Designing a minibinder for ribosomal protein eS6

The target is small ribosomal subunit protein eS6.

Target sequence: MFKVVIGDPKTGKSYQVELKEPSSRALLGKRIGDSFDGGLVGLPGYELQITGGTDKDGFPMRPDLPGPGHHRALLSGGPGYHPRKKGERRRKRVHGNVVAEDIRQINAKIVKYGEKPVEELLKPPEEKKQPQA

Starting binder: GNNYSLLEITDMIEAALDAIEAAGYSKEESQRRLRAVVAKYVPMLEELAQRDPEQRELAQNLAAELLFLVENGKPVETFLSKVDMYKDLQ

Folding the sequences together gives this model.
């Protein structure tokens, strides 16, 4: 199961959709930069592009690191690092660019729009008020 | 008003996170402070995403990922890895 965060490039707004099995299996093996049919996330007629993600441990998917799983990559800071000067890099845990079973959140952006506005298709409950009780 | 760039916002977030890491707080205190960092800076990232198409994608992604981390109680290490990656991508 993934949480998919969908960014709308036209408005700058984002939306969250829970993608459960078996539909979530359609994203396994895809990479940052790959596209998928918006119908998977309730946006028929749309096309979405994976732009990032977060694994079960909270580490980011890095677009320039191939494959699934964790990597230690050269970065500018992180745990166990004692700051020496601005801009210094150190190795940190990150995830590769492939969506695997250890991913928990996927970031995507709309690259093609369908007929209905995203606000109509993905409008979340704004409040816990009961509708006209 | 204040039209901070993505680099400026990520620098501010990194400084706040570095302070939390260096202080060595308990897990509970660290989470309280991480929630405060997210509450302060995610709205700034979301505002940047709405006004600046060039930085929109990175700002939206960072905001969403910081919210995920705080909602799931992740340690400061994961926040720093996130911010450092976004600084490298710029």
């Amino acid at each position: 199961m993934f949480k998919v965060v969908i960014g709308d490039p036209k408005t700058g707004k984002s939306y969250q959709v829970e993608l459960k099995e078996p539909s979530s299996r359609a994203l396994l093996g895809k990479r940052i930069g790959d596209s998928f049919d918006g119908g998977l996330v309730g946006l028929p007629g749309y096309e979405l592009q994976i732009t990032g993600g977060t694994d079960k441990d909270g580490f980011p998917m890095r677009p320039d690191l191939p494959g699934p799983g964790h990597h230690r990559a050269l970065l500018s800071g992180g745990p166990g690092y004692h700051p020496r000067k601005k801009g210094e890099r150190r190795r940190k845990r990150v995830h590769g660019n492939v969506v695997a079973e250890d991913i928990r959140q996927i970031n995507a952006k709309i690259v093609k729009y369908g007929e209905k506005p995203v606000e109509e298709l993905l409008k979340p409950p704004e409040e816990k008020k009961q509708p006209q009780a | 008003g204040n039209n901070y760039s993505l680099l400026e916002i990520t620098d501010m977030i990194e400084a706040a996170l570095d302070a939390i890491e260096a202080a060595g707080y308990s897990k509970e205190e660290s989470q309280r402070r991480l929630r405060a960092v997210v509450a302060k800076y995610v709205p700034m990232l979301e505002e940047l995403a709405q006004r600046d198409p060039e930085q929109r994608e990175l700002a939206q992604n960072l905001a969403a990922e910081l919210l995920f981390l705080v909602e799931n109680g992740k340690p400061v290490e994961t926040f720093l890895s996130k911010v450092d990656m976004y600084k490298d991508l710029q």

Every structure and effect described here comes from computational prediction, and none has been measured.

1. Relative to the starting design, Q60W + E65D + T78V is predicted to bind better. On the binder's third helix, Trp60 keeps one of glutamine's two backbone hydrogen bonds and spreads over target Gly7, Asp8, Pro9 and Gly12. Asp65 adds hydrogen bonds to target Thr54 and Gln105 while retaining Asn107, and Val78, in helix 4, covers the same ground as threonine. The credit cannot be divided, and all three mutations enter the template, the best design so far.

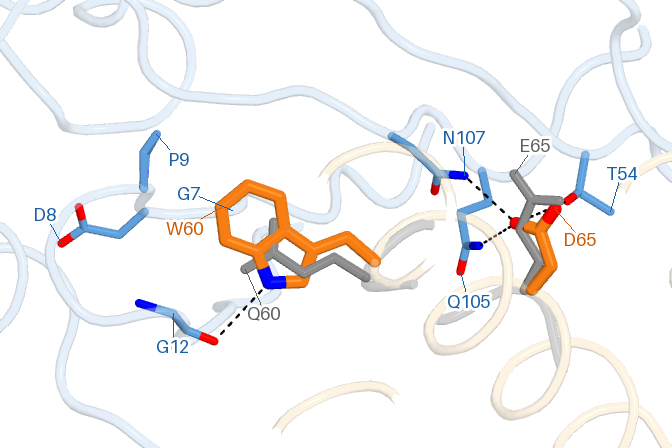
Q60W and E65D near target Pro9, Gly12, Thr54 and Asn107, with old side chains gray, new ones orange and target residues blue. The close-ups each come from a single predicted structure, whose polar contacts are dashed; the discussion ignores those that don't recur across predictions.

2. In silico, the affinity of L69M + K74R + M85A falls far below the template's. The variant cannot be placed reliably on the target, so its contacts are unknown. The original side chains met target Gly58 (binder Leu69), Lys56 and Asp57 (binder Lys74), and Pro60 (binder Met85). Trimming methionine to alanine could leave a gap, but any of the three may be responsible.

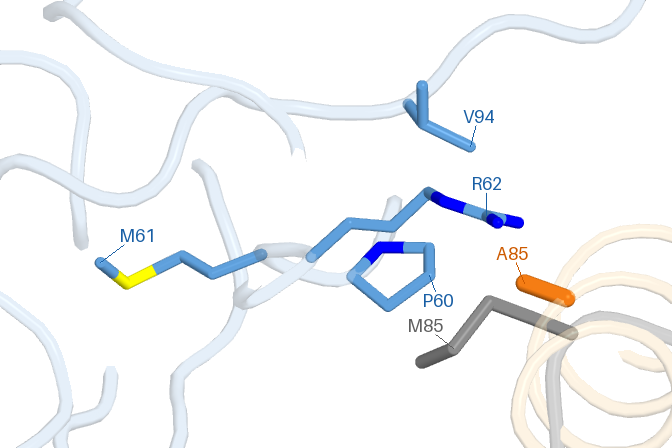
M85A beside target Pro60, Met61, Arg62 and Val94.

3. The L69N variant's predicted grip is much tighter than before. Leucine, in helix 3, simply rested against target Gly58, whereas asparagine also hydrogen-bonds to its backbone. Binder Phe68 and Lys74 now touch that glycine too. A glycine in a loop mostly offers backbone, so I infer that a compact polar side chain suits it better than a greasy one. Asn69 joins the template.

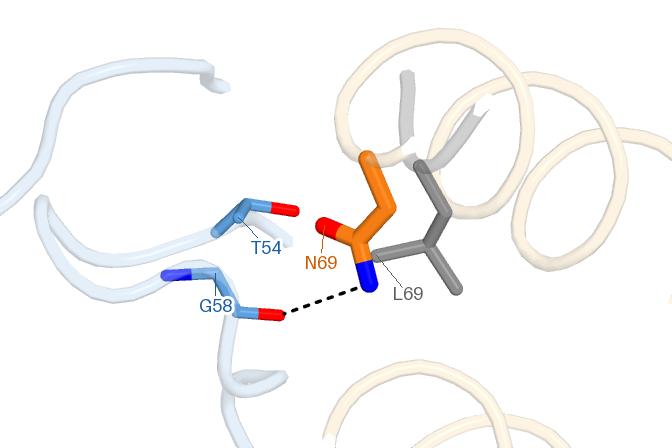
L69N with target Thr54 and Gly58.

4. The D11S + V78Y + L80H variant loses a great deal of predicted affinity. Binder positions 11 and 80 hardly engage the target before or after. Tyr78 extends valine's footprint on target Gly58 and Phe59 to Asp57, while binder Asn69 and Lys74 lose their backbone hydrogen bonds to that loop. The ring may crowd its neighbors, though it is not tested alone. We keep the template.

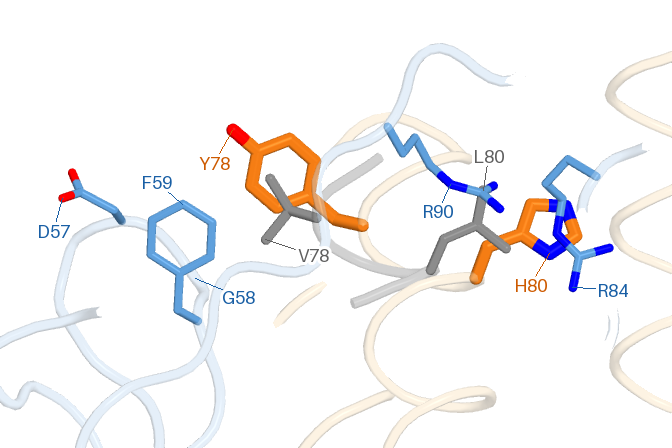
V78Y and L80H with target Asp57, Gly58, Phe59, Arg84 and Arg90.

5. If we introduce D65S + S81E + L89F, the model shows far looser binding. Ser65 still bonds to target Thr54 but gives up Asn107, and binder Asn69 loses its bond to target Gly58. In helix 4, Glu81 stays against target Phe59, and Phe89 adds target Arg62 to the existing Pro63 contact. The thinner hydrogen-bond network is a plausible cause, and none of these mutations is kept.

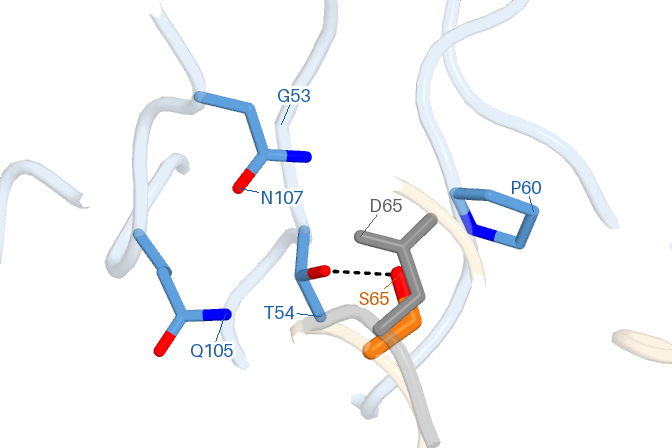
D65S among target Gly53, Thr54, Gln105 and Asn107.

6. With K82P + D88W in place, the binder is predicted to underperform the template badly. It shifts on the target, and Pro82 only grazes target Pro79 and Tyr81, abandoning lysine's contacts with Thr54, Gly58 and Pro60. Trp88 forfeits the salt bridge to target Arg62 and finds no lasting partner. Proline probably distorts helix 4, although the lost charge pair may matter too. The template stands.

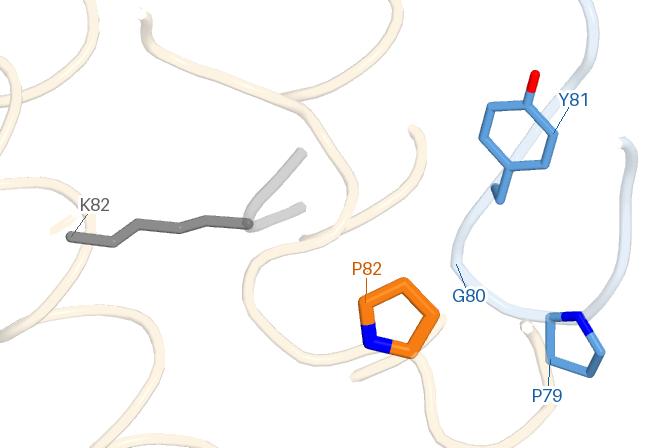
K82P near target Pro79, Gly80 and Tyr81, with the old binder laid onto the new pose.

7. Compared with the template, D11E + L67N is expected to bind better. Asp11, in helix 1, only brushed target Gly80, and Glu11 makes no persistent contact. Binder position 67 stays off the target as either leucine or asparagine. The contacts do not explain this gain, but both mutations are carried forward.

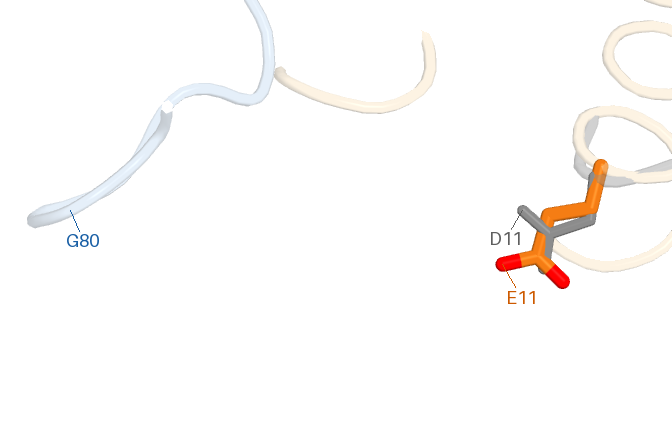
D11E near target Gly80.

8. The computed affinity of A19E is on par with the template's. Neither alanine nor glutamate at this helix 1 position engages the target, so the new charge presumably has nothing to act on. Ala19 stays.

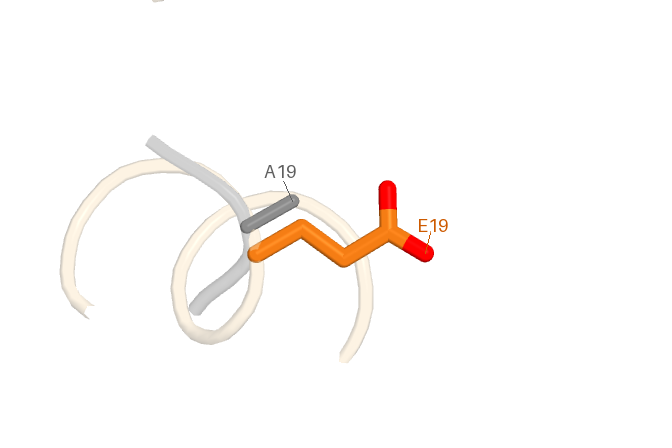
A19E, with no target residue close enough to draw.

9. The K82V variant's modelled grip is tighter than before. Valine gives up lysine's hydrogen bonds to target Thr54 and the Gly58 backbone, keeping only the contact with Pro60. Meanwhile, binder Ser81 reaches target Lys92, and binder Lys87 reaches target Gly78. A short hydrophobic side chain may let helix 4 sit more comfortably on the proline ring, without the backbone strain a proline at 82 would bring. Val82 enters the template.

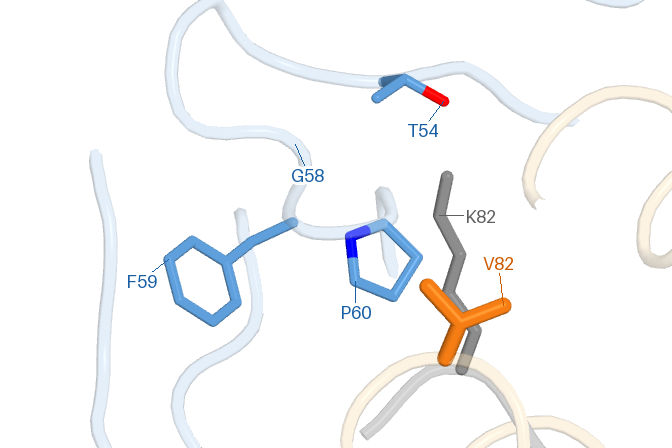
K82V with target Thr54, Gly58, Phe59 and Pro60.

10. The E71D variant keeps its predicted affinity. The shorter acid, late in helix 3, still forms the salt bridge with target Lys3, suggesting that either length will do. Binder Lys87 slips off target Gly78 at no apparent cost. The template retains Glu71.

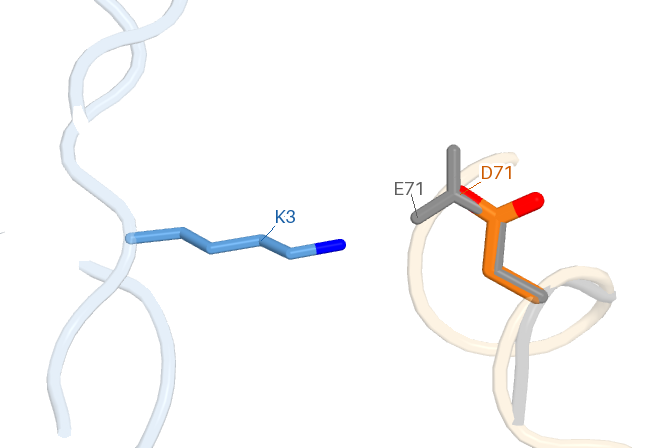
E71D facing target Lys3.

11. With K74R, what we see in the model is steady binding. From the binder loop between helices 3 and 4, arginine keeps lysine's contacts and adds a hydrogen bond to the backbone of target Asp57, while a few helix 4 contacts fade. Lys74 stays. This tolerance points toward L69M or M85A as the trouble in variant 2, although the template has changed since.

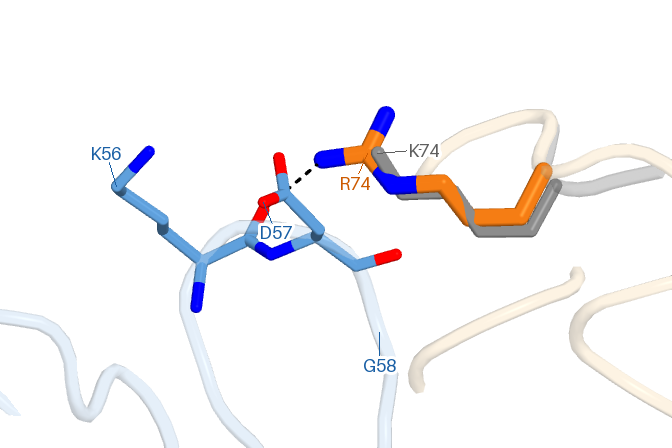
K74R beside target Lys56, Asp57 and Gly58.

12. Carrying L7M + N69D, the binder appears to match the template in prediction. Met7, in helix 1, loses leucine's contact with target Pro79. Asp69 remains against target Gly58 but drops the backbone hydrogen bond. Unless the two mutations offset each other, this suggests that small size and polarity matter more at 69 than that particular bond. Neither is adopted.

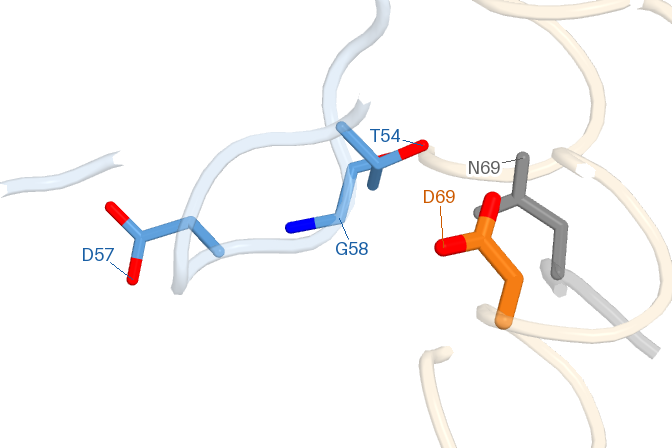
N69D with target Thr54, Asp57 and Gly58.

13. Relative to the template, D65Y is predicted to bind worse. Tyrosine bonds to the backbone of target Gly53 and leans on Gly53 and Pro60, but surrenders aspartate's hydrogen bonds to Thr54 and Asn107. Because this mutation comes alone, it is good evidence that a short carboxylate bridging those two polar side chains serves better than a large ring. We keep Asp65.

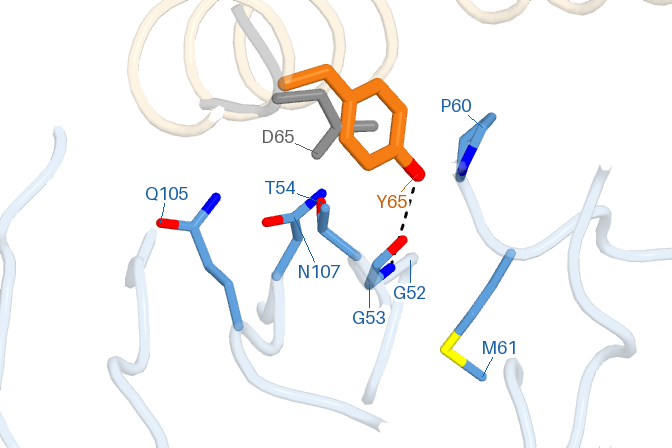
D65Y among target Gly53, Thr54, Pro60 and Asn107.

14. In silico, the affinity of W60H is level with the template's. Histidine keeps the contact and backbone hydrogen bond with target Gly12, but no longer covers Gly7, Asp8 or Pro9. Tryptophan's wider footprint therefore seems to add little, though Trp60 remains in the template.

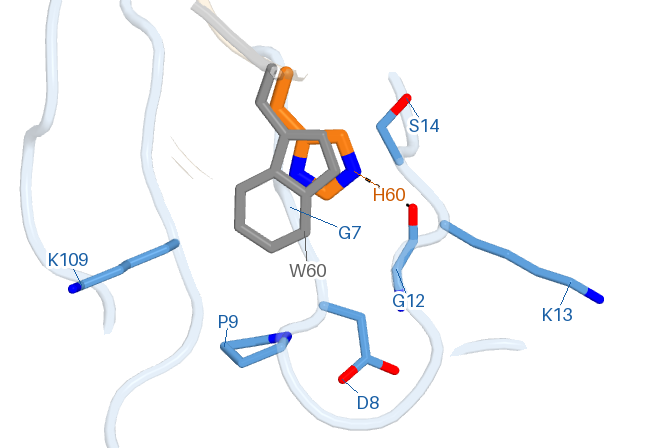
W60H beside target Gly7, Asp8, Pro9 and Gly12.

15. The predicted grip of S81L + D88G is looser than before. Leu81 adds target Pro60 to serine's contacts with Phe59 and Lys92. Gly88 loses both the salt bridge to target Arg62 and a hydrogen bond to Ser76, and glycine also tends to weaken a helix. I suspect the missing aspartate, as in variant 6, but neither variant isolates it. The template is unchanged.

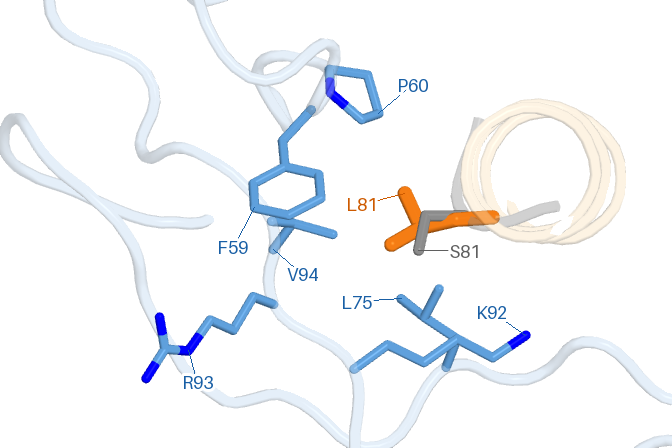
S81L with target Phe59, Pro60 and Lys92.

16. The F68V + K74I variant holds its computed affinity. Val68 still meets target Thr54, Arg104 and Gln105, losing only Gly58. Ile74 now touches that glycine in place of lysine's contacts with target Lys56 and Asp57. Neither the ring nor the positive charge seems essential, although the mutations could compensate for each other. We leave both out.

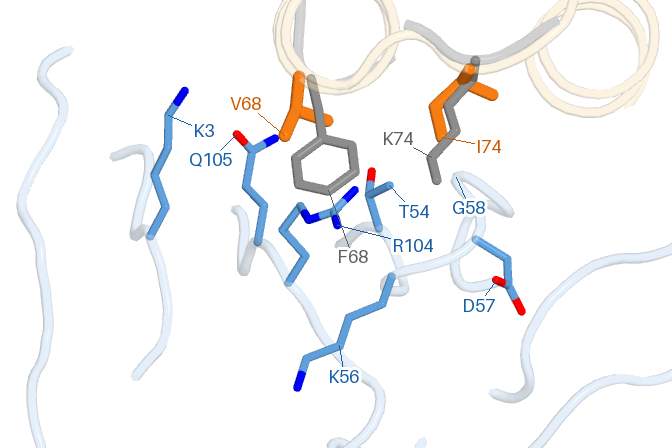
F68V and K74I with target Thr54, Lys56, Asp57, Gly58, Arg104 and Gln105.

17. If we introduce E11K, predicted binding stays steady. Glutamate just skims target Pro79 and Gly80 in the current template, and lysine settles against Gly80. Since reversing the charge makes no real difference, this peripheral position is unlikely to be an electrostatic anchor. Glu11 stays.

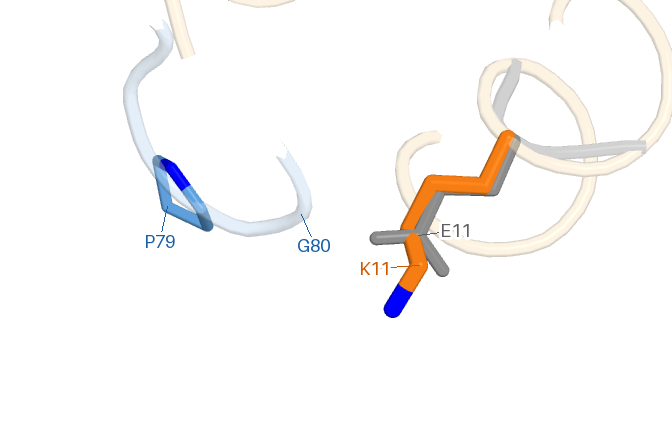
E11K near target Pro79 and Gly80.

18. With W60S in place, the modelled binder again appears to match the template. Serine makes only glancing contact with target Gly12 and Ser14, losing both the broad coverage and the backbone hydrogen bond, and it is not adopted. Position 60 thus looks permissive, which hints that the gain in variant 1 owes more to E65D or T78V.

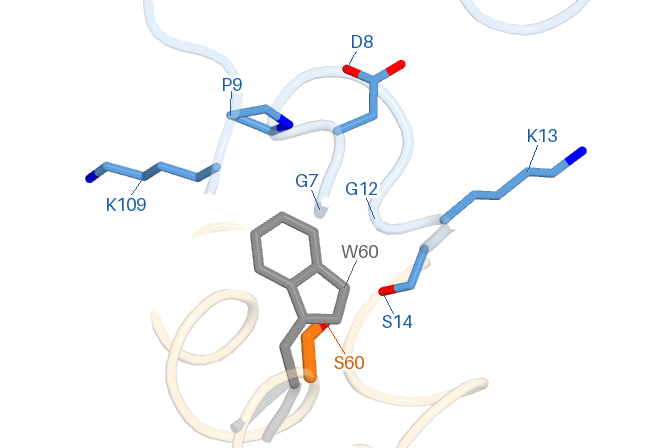
W60S near target Pro9, Gly12 and Ser14.

The best design overall is variant 9, which carries D11E + Q60W + E65D + L67N + L69N + T78V + K82V. Its interface is modelled with confidence, and it is predicted to bind far better than the starting design.

Final binder: GNNYSLLEITEMIEAALDAIEAAGYSKEESQRRLRAVVAKYVPMLEELAQRDPEQRELAWNLAADLNFNVENGKPVEVFLSVVDMYKDLQ

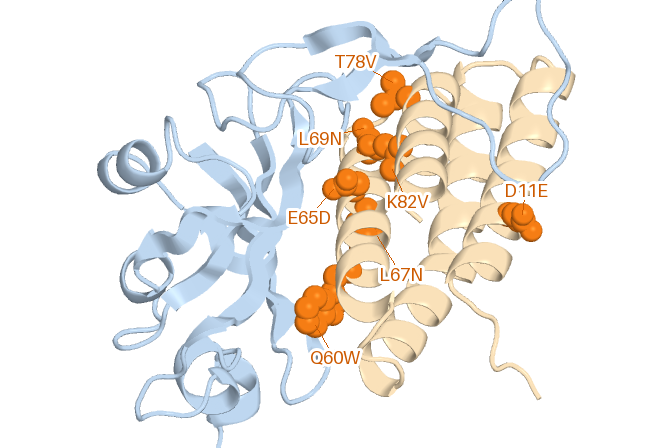
The final complex, with the target pale blue, the binder pale orange and side chains that differ from the start as orange spheres.

For this target, the predictions favor compact side chains on binder helices 3 and 4, facing the stretch from target Thr54 to Arg62. The clearest preferences are aspartate at binder 65, bridging target Thr54 and Asn107; a small polar residue at 69, against target Gly58; and valine at 82, on target Pro60. Less directly, they support keeping binder Val78 against target Phe59, binder Met85 over target Pro60, and binder Asp88 paired with target Arg62. Either acid at binder 71 serves target Lys3, and binder positions 11, 19, 60, 68 and 74 look adaptable.

The predictions disfavor tyrosine at binder 65 and leucine at 69. On the evidence of combined mutations only, they also argue against a bulky ring at 78, proline at 82, alanine at 85 and removing the acid at 88. Covering more of the target brings no reliable reward here, and matching size and polarity to each site appears to matter more.